Fitting an antibody to a MaoC family acyl dehydratase

An arginine stands on a strand of this target, a MaoC family acyl dehydratase, with acidic side chains for neighbors. The binder facing it is an antibody Fv, made of a heavy and a light variable domain. All structures and binding effects here are computed, and none has been tested experimentally.

Target sequence: MTTYFEDRSEGDTDRFGSYHVTEAEIVEFATTYDPQWFHTDPVRAESASIYGRLIASGWHTAAMTMRMLVDHRLRDAKALGALGVDDLRWPNPVFPGETLSVETEVVETRRSEGAPERGIVRTDVRTVDDTDETKLEMTPIVLYASREA

Starting binder: VH: EVQLQESGPSLVKPSQTLSLTCSVTGDSNKNGGSSWIRKFPGNKLEYMGYIMKKGTTLYHPSLKSRISITRDTSKNQHYLQLSSVTTEDTATYYCANDRPFYWGEGTLVTVSA VL: DIVLTQSPATLSVTPGDSVSLSCRASQSIKNSLHWYQQKSHESPRLLIKYMSKLESGIPSRFSGSGSGTDFTLSINSVETEDFGMYFCQQQDEYPTTFGGGTKLEIK

Backbone model:
Amino acid sequence: MTTYFEDRSEGDTDRFGSYHVTEAEIVEFATTYDPQWFHTDPVRAESASIYGRLIASGWHTAAMTMRMLVDHRLRDAKALGALGVDDLRWPNPVFPGETLSVETEVVETRRSEGAPERGIVRTDVRTVDDTDETKLEMTPIVLYASREA
Amino acid sequence: EVQLQESGPSLVKPSQTLSLTCSVTGDSNKNGGSSWIRKFPGNKLEYMGYIMKKGTTLYHPSLKSRISITRDTSKNQHYLQLSSVTTEDTATYYCANDRPFYWGEGTLVTVSA
Amino acid sequence: DIVLTQSPATLSVTPGDSVSLSCRASQSIKNSLHWYQQKSHESPRLLIKYMSKLESGIPSRFSGSGSGTDFTLSINSVETEDFGMYFCQQQDEYPTTFGGGTKLEIK
Repeated sequence: MTTYFEDRSEGDTDRFGSYHVTEAEIVEFATTYDPQWFHTDPVRAESASIYGRLIASGWHTAAMTMRMLVDHRLRDAKALGALGVDDLRWPNPVFPGETLSVETEVVETRRSEGAPERGIVRTDVRTVDDTDETKLEMTPIVLYASREA
Repeated sequence: EVQLQESGPSLVKPSQTLSLTCSVTGDSNKNGGSSWIRKFPGNKLEYMGYIMKKGTTLYHPSLKSRISITRDTSKNQHYLQLSSVTTEDTATYYCANDRPFYWGEGTLVTVSA
Repeated sequence: DIVLTQSPATLSVTPGDSVSLSCRASQSIKNSLHWYQQKSHESPRLLIKYMSKLESGIPSRFSGSGSGTDFTLSINSVETEDFGMYFCQQQDEYPTTFGGGTKLEIK
């Protein structure tokens, strides 16, 4: 079902996804985009990192979060693009072998002034593991097409 | 170790509100109770809803007009209220963590005149 | 809602037999499938998370496999303590849903 601006209401909550994180993908992502040793070198991370293990780049956690948002909600949405992300945080690291899921709450909807064809939706996003430990928080600002254009 | 215990009346009359309490003891910091599930006669399970860490709720759509899940974090308790009950709400009610990987012992609630 | 269909409804076996229990989803749930055991007068006990991850404290005779829509719980050499109900659960989409269960009973 296609989701338009009018289908989002402040206070709407949701939960979805199961993203299994592997060591191989952590190294692959970080080798390309964030090649710090605690993201790319499992042996050195185990012996020398403050976490004692390889950890995913925070940007990789954001990418995995975005994949779940697309797969479960945005693929069938009339999202026109993002205007930004507020309050991005990485409270806890992501380790190999963890499984991630997403919880959301719509915190603001407003129609663009003078433009009945679109509106802005701000959504609180929390990415968690299977013990409910928060790995990422952010508030994307997404522009949606209106059904009434 | 986390322990979950349901409490409340075992008999409720039709049209009344079913009210249950979940008490959580032990290490509840990460795996405390936050959801309610019920098991109907015939072994059908229904995830009724849960309350997020920040206090907002997510309810099963079929129950959204009748259900309320709340909590008192100072007492390590969360509560289920289900209004306008009928005999079809007779079930064993469990509290659990949000997945729900870890379940309480369950309490049978019978709705009968 | 995602429907989970478990088969068979009842499976009668002798201790020492190896068995497989099936759970089929109405749409892909990737690997977001959990298995529970519930014995008489007990609450459900988690056996396997995310299709194949054995929960701590669960005997290695239990294993899970599958993909997408078709999932299997296997018990290698059933022991007398294994008789009871088995449920699958999906957590890919809200609301999370459960299968109707398979009763494993002594022949």

Numbering runs sequentially along each chain. Binder residues are marked heavy or light, and unmarked ones belong to the target. The arginine is R15, and its acidic neighbors are E103 and D132. Each candidate is built on, and compared with, the best so far, called the working design.

The first candidate carries heavy Y50F/L58Q/R99V/F101I, which is predicted to make it bind far worse. In the starting design, heavy Y50 hydrogen-bonds to E103, heavy L58 rests against T13 and D14, and heavy R99 bonds to S101 and the D129 backbone. Phenylalanine and valine lack the polar groups for those bonds, but the candidate cannot be placed reliably, so the cause stays open.

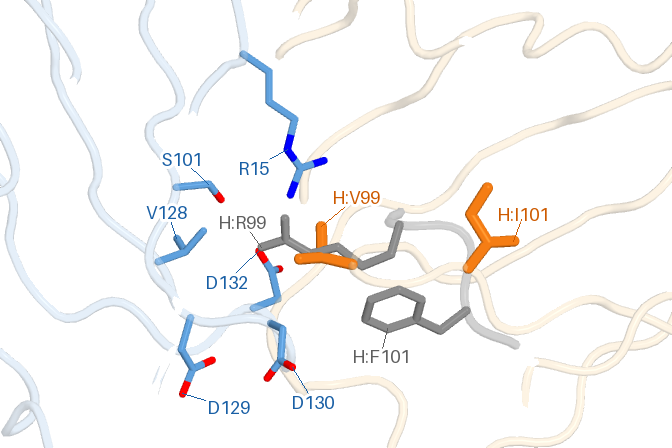
Heavy R99V/F101I is overlaid on the earlier pose near S101 and D130, with old side chains gray, new ones orange and target residues blue. The close-ups each come from a single predicted structure, whose polar contacts are dashed; the text follows the consensus of the predictions, so the two can differ.

As a result of heavy T56Y/L58R/R99Y, much predicted affinity is lost. Larger residues replace heavy T56 against E105 and heavy L58 against T13 and D14, while a positive charge disappears beside D130. Crowding is plausible, though there is no trustworthy pose to confirm it.

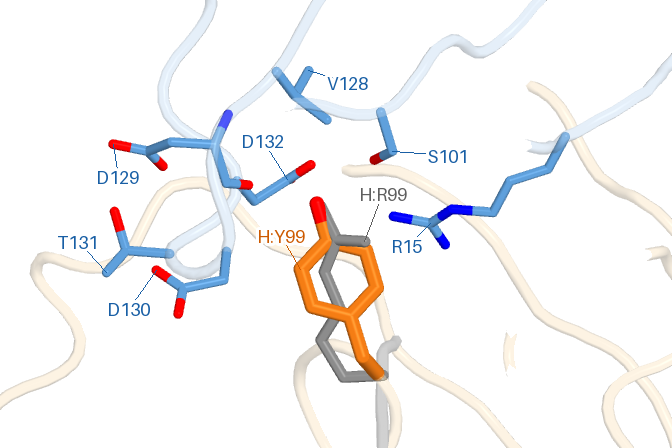
Heavy R99Y is overlaid on the earlier pose near S101, D129 and D130.

The heavy K53Y/L58A/D98E candidate seemingly has far lower modeled affinity than the working design. Alanine trims away most of the leucine that meets T13 and D14, and glutamate lengthens the acid paired with R15. Where the new side chains settle is uncertain.

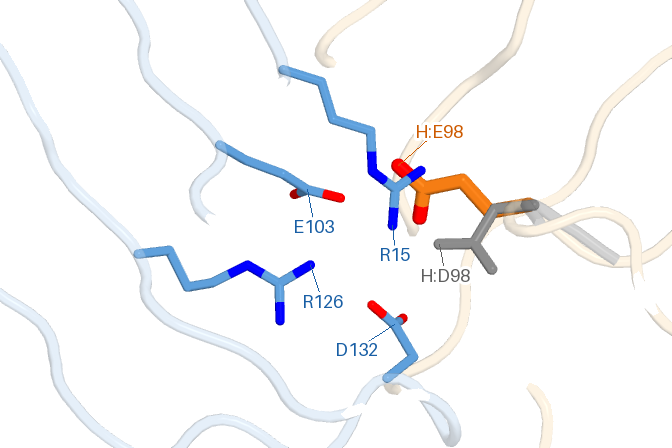
Heavy D98E is overlaid on the earlier pose among R15, E103 and D132.

All told, the heavy D98S candidate is predicted to bind far more strongly, and it becomes the working design. The aspartate forms a salt bridge with R15 but also sits near the negative E103 and D132. Neutral serine hydrogen-bonds to both R15 and D132, and heavy R99 gains a salt bridge with D132. Relief from repulsion probably outweighs the lost charge pair: a salt bridge has to be judged together with its surroundings.

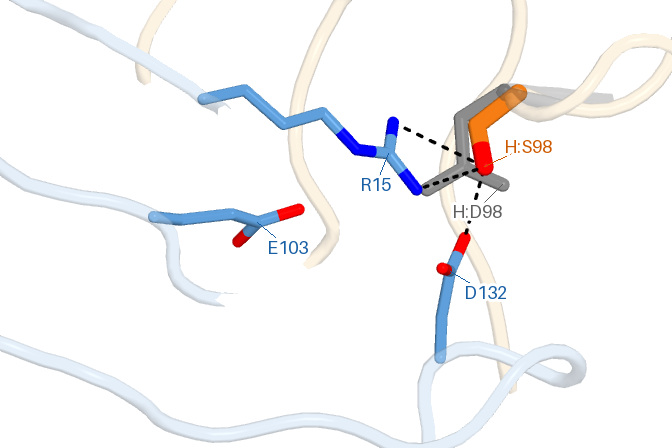
Heavy D98S is shown with R15, E103 and D132.

Light D92Y leaves predicted binding about the same and is not kept. Tyrosine preserves the backbone bond to G17 and leans on H72 instead of hydrogen-bonding to it. Elsewhere, gains and losses may cancel: light K30 pairs with D71, for example, while heavy G33 loses its bond to D132.

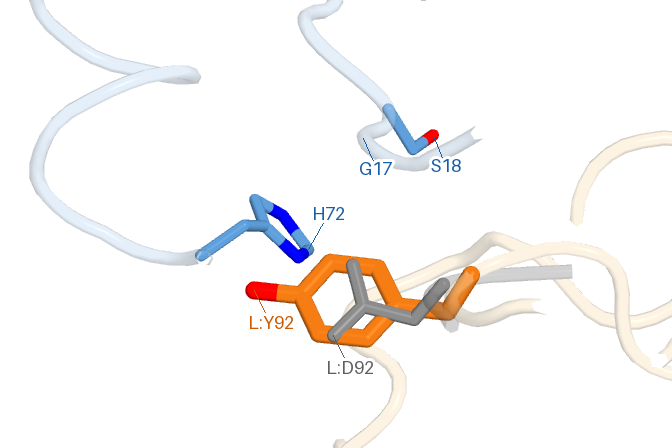
Light D92Y is shown with G17, S18 and H72.

With heavy G32R and light Q91N/D92Y/Y94F, predicted affinity is gained, and all four carry forward. Light Y92 now lies against G17, S18 and H72, hydrogen-bonding to the histidine. Light F94 makes a backbone bond with R15, which the old tyrosine only grazes. Heavy R32 and light N91 make little contact, and light E93 loses its salt bridge with R73. Since light D92Y alone is neutral, the gain appears to need at least one of its companions.

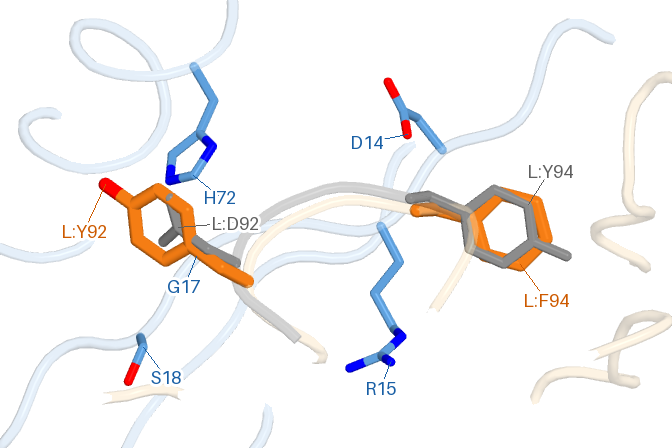
Light D92Y/Y94F is shown with R15, G17, S18 and H72.

For heavy T56Y with light S32N/F94I, computed affinity appears far lower. The replaced residues touch E105, hydrogen-bond to S18 and pair with the R15 backbone, respectively. No dependable pose emerges, though this second setback involving heavy T56Y suggests limited room beside E105.

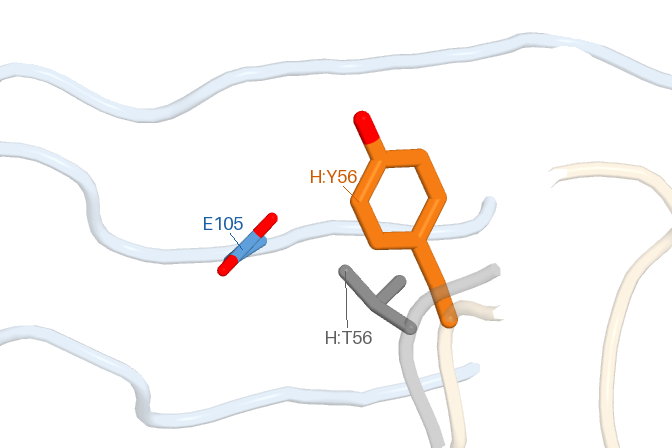
Heavy T56Y is overlaid on the earlier pose beside E105.

Taken together, heavy M52F/K53H/R99L and light E93R give far weaker predicted binding. They remove the methionine lying on T13 and E103, the arginine paired with D132 and the glutamate bonded to H72. The model cannot settle on an arrangement, so these losses cannot be weighed separately.

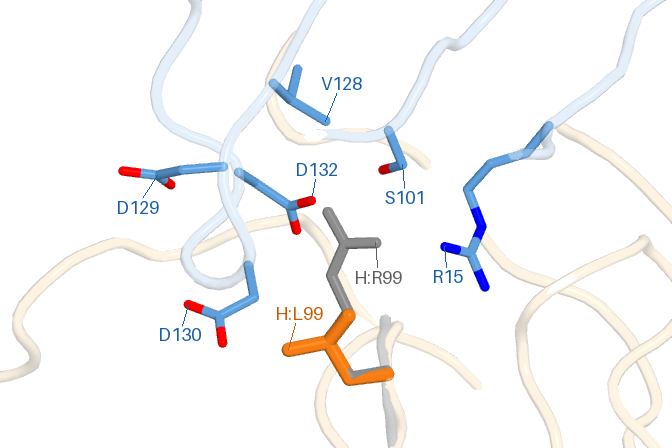
Heavy R99L is overlaid on the earlier pose near S101, D130 and D132.

Heavy L58Y with light E93V/F94P is expected to make the antibody bind far worse. The old residues contact T13 through R15, as well as H72, and the new contacts are unresolved. Valine cannot reproduce glutamate's bond to H72, and proline, which lacks a backbone NH, could disturb the pairing with R15.

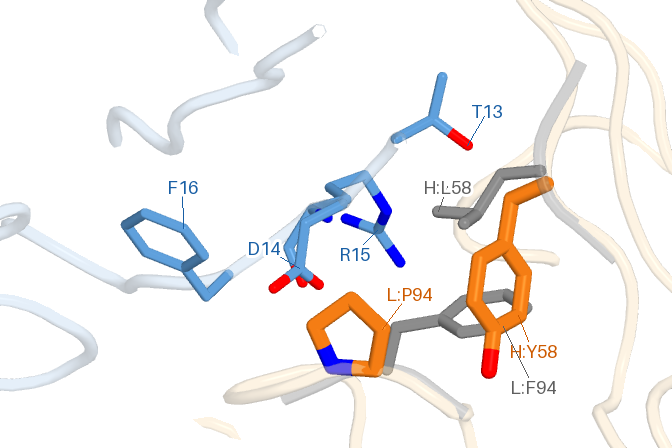
Heavy L58Y and light F94P are overlaid on the earlier pose along T13 through F16.

As a result of heavy N31H/M52H/L58E and light F94H, modeled affinity falls steeply, and no convincing pose remains. Polar residues replace the methionine and leucine that cover T13, and the new glutamate could sit near the acidic D14. Poorer packing and repulsion are both possible explanations.

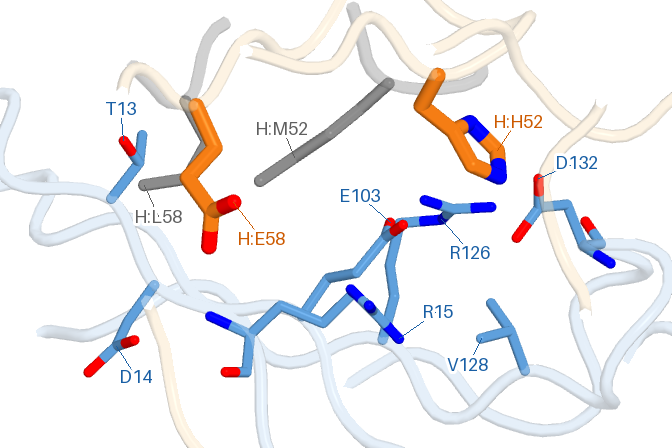
Heavy M52H/L58E is overlaid on the earlier pose near T13, D14 and E103.

The candidate with heavy T56S and light S32A/T96D shows higher predicted affinity and becomes the working design. Light D96 forms a salt bridge with R15, which the threonine hardly reaches. Heavy S56 exchanges packing against E105 for a hydrogen bond, while light A32 gives up a bond to S18. No mutation is isolated, but light position 96 may be a better place than heavy 98 from which to offer R15 an acid.

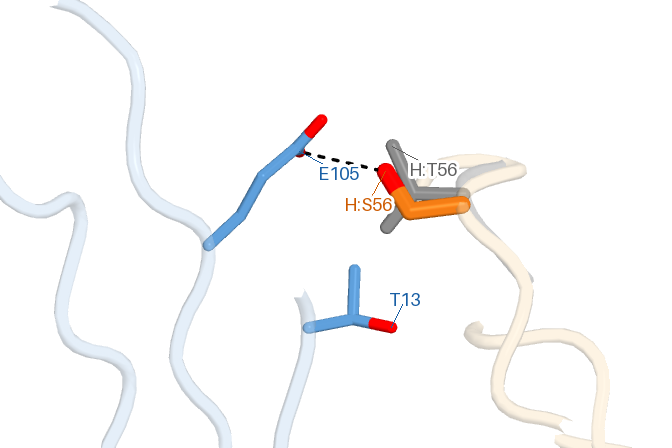
Heavy T56S is shown with T13 and E105.

Overall, the light K53Q candidate is predicted to bind about as strongly, so the lysine stays. Its hydrogen bond to the G97 backbone gives way to glancing contact with H20 and T99, suggesting that this bond contributes little.

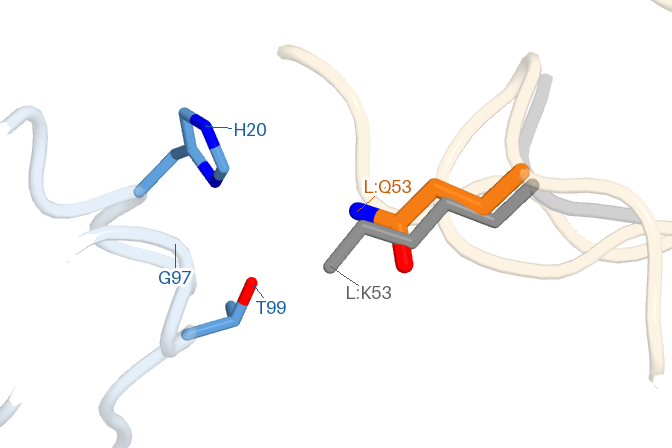
Light K53Q is shown with H20, G97 and T99.

Heavy G33S/R99I with light Y92D makes little difference to computed binding and is not adopted. Heavy I99 still rests on D130 but lacks arginine's bonds to S101, D129 and D132. Heavy S33 adds a hydrogen bond to D132, and light D92 trades the ring's contacts for bonds to S18. These may compensate, and in this combination the arginine looks replaceable.

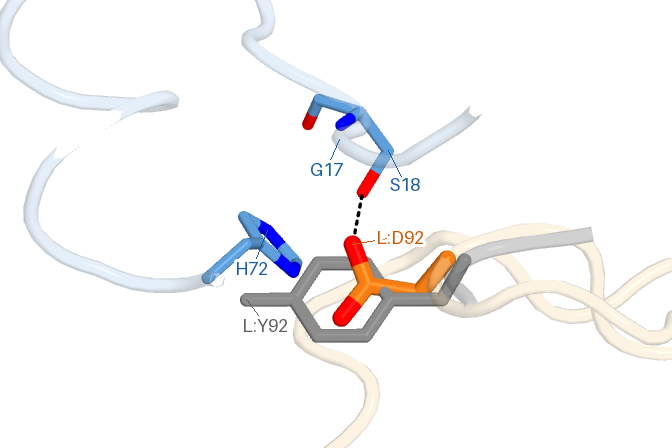
Light Y92D is shown with G17, S18 and H72.

Through heavy N29V/S34W/P100A and light I29V, predicted affinity is gained, and the set is kept. None of these positions holds a steady target contact before or after, so direct contacts do not explain the result. The mutations may reshape or steady the loops: heavy F101 and light Y50 gain contacts with D130, while bonds from heavy Y47 to R15 and light K53 to G97 disappear.

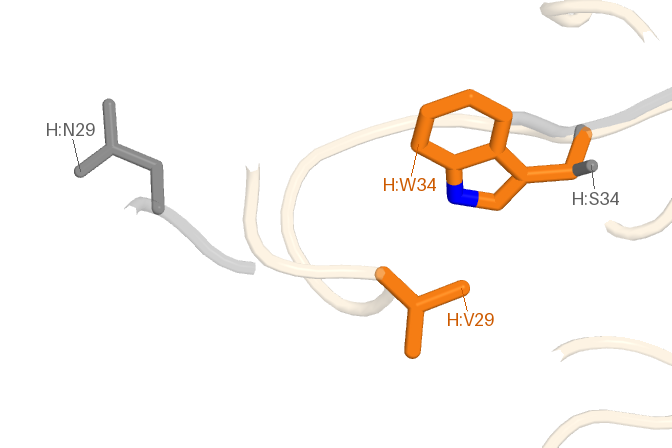
Heavy N29V/S34W is shown with the old binder overlaid on the new pose and no target residue close enough to draw.

With heavy G33A/M52Y and light Y92Q, modeled affinity comes out far lower. Heavy A33 and light Q92 retain their backbone bonds, though the hydrogen bond from light 92 to H72 goes. Heavy Y52 keeps methionine's contacts and adds R126 and the backbones of D14 and T104. However, heavy K54 loses its salt bridges with E105 and D124, which may cost more than the larger ring gains.

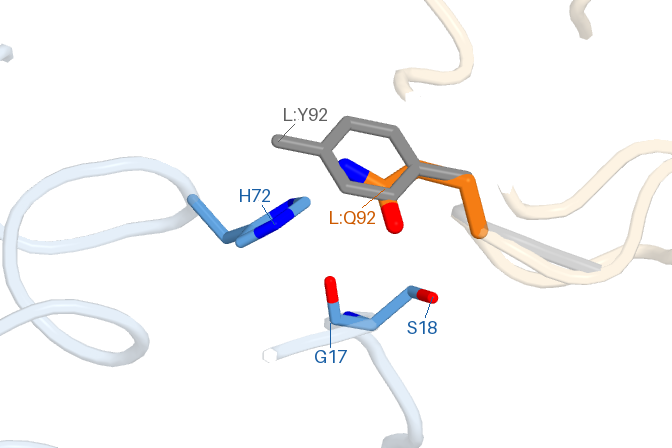
Light Y92Q is shown with G17, S18 and H72.

All told, the candidate with heavy S56Q/L58F and light N91G is predicted to bind far more weakly. Heavy Q56 still bonds to E105 and light G91 still skims G17, but heavy F58 lacks leucine's contact with R15. Heavy K54 again leaves E105 and D124, this time for E137, apparently a poor exchange.

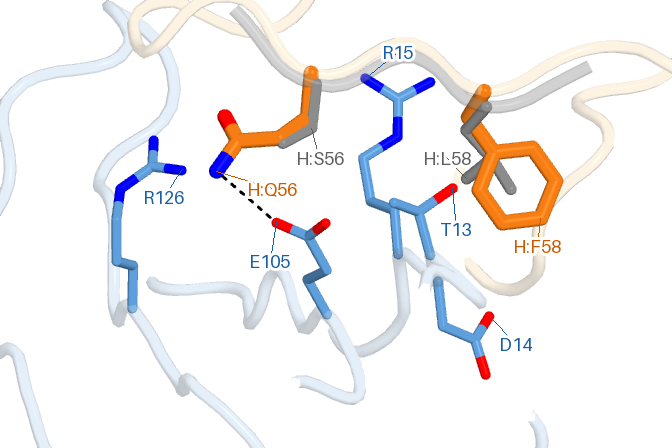
Heavy S56Q/L58F is shown with T13, D14, R15 and E105.

Heavy N31H/L58Y with light E93S makes predicted binding far worse. Heavy H31 remains peripheral, and heavy Y58 adds hydrogen bonds to the D14 and T104 backbones, but heavy M52 slips off T13 and heavy K54 stops packing against E105. Light S93 also gives up glutamate's bond to H72 and its salt bridge with R73, which the working design has regained. The added contacts evidently do not cover these losses.

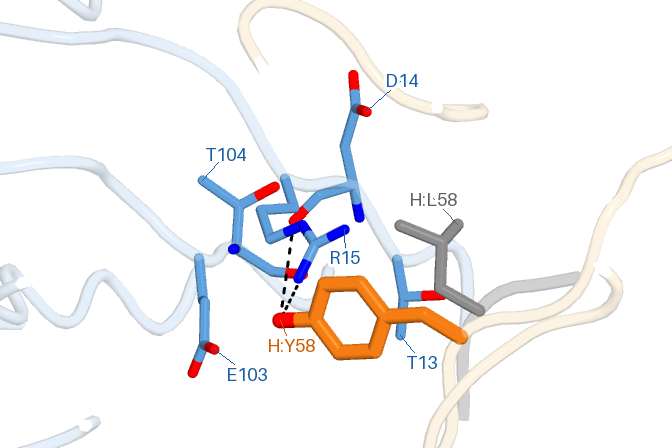
Heavy L58Y is shown with T13, D14, R15, E103 and T104.

The best design overall carries heavy N29V/G32R/S34W/T56S/D98S/P100A and light I29V/S32A/Q91N/D92Y/Y94F/T96D. Its interface is modeled with confidence, and it is predicted to bind far better than the start.

Final binder: VH: EVQLQESGPSLVKPSQTLSLTCSVTGDSVKNRGWSWIRKFPGNKLEYMGYIMKKGSTLYHPSLKSRISITRDTSKNQHYLQLSSVTTEDTATYYCANSRAFYWGEGTLVTVSA VL: DIVLTQSPATLSVTPGDSVSLSCRASQSVKNALHWYQQKSHESPRLLIKYMSKLESGIPSRFSGSGSGTDFTLSINSVETEDFGMYFCQQNYEFPDTFGGGTKLEIK

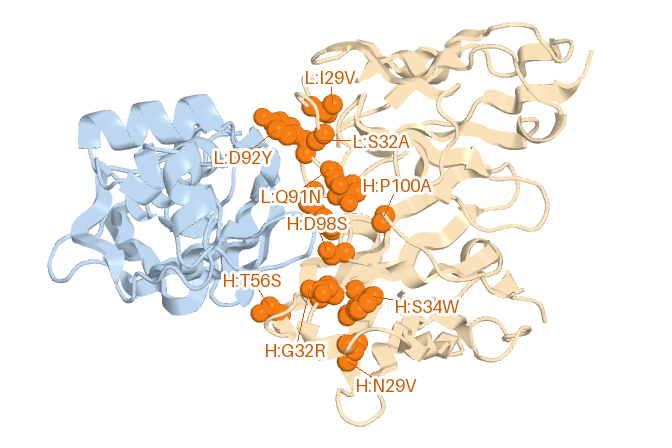
The final complex shows the target in pale blue, the binder in pale orange and side chains changed from the start as orange spheres.

Above all, the predictions favor careful placement of charge around R15. Heavy 98 does best with a small, neutral hydrogen-bonding residue, the only gain traced to a single mutation, and an acid there is best avoided. Light D96 supplies the salt bridge instead, while light F94 pairs with the arginine's backbone.

Around that center, they favor heavy Y50 against E103, flexible nonpolar heavy M52 and L58 over T13, positive heavy K54 between E105 and D124, and a small hydroxyl side chain at heavy 56. Aromatic light Y92 and acidic light E93 suit the patch around H72 and R73, while heavy R99 and F101 and light K49 and Y50 surround D130, though light 92 and heavy 99 show some tolerance. The models discourage rings at heavy 52, 56 and 58, any tested replacement of heavy L58, and removal of the acid at light 93, with the caution that each of those mutations comes bundled with others.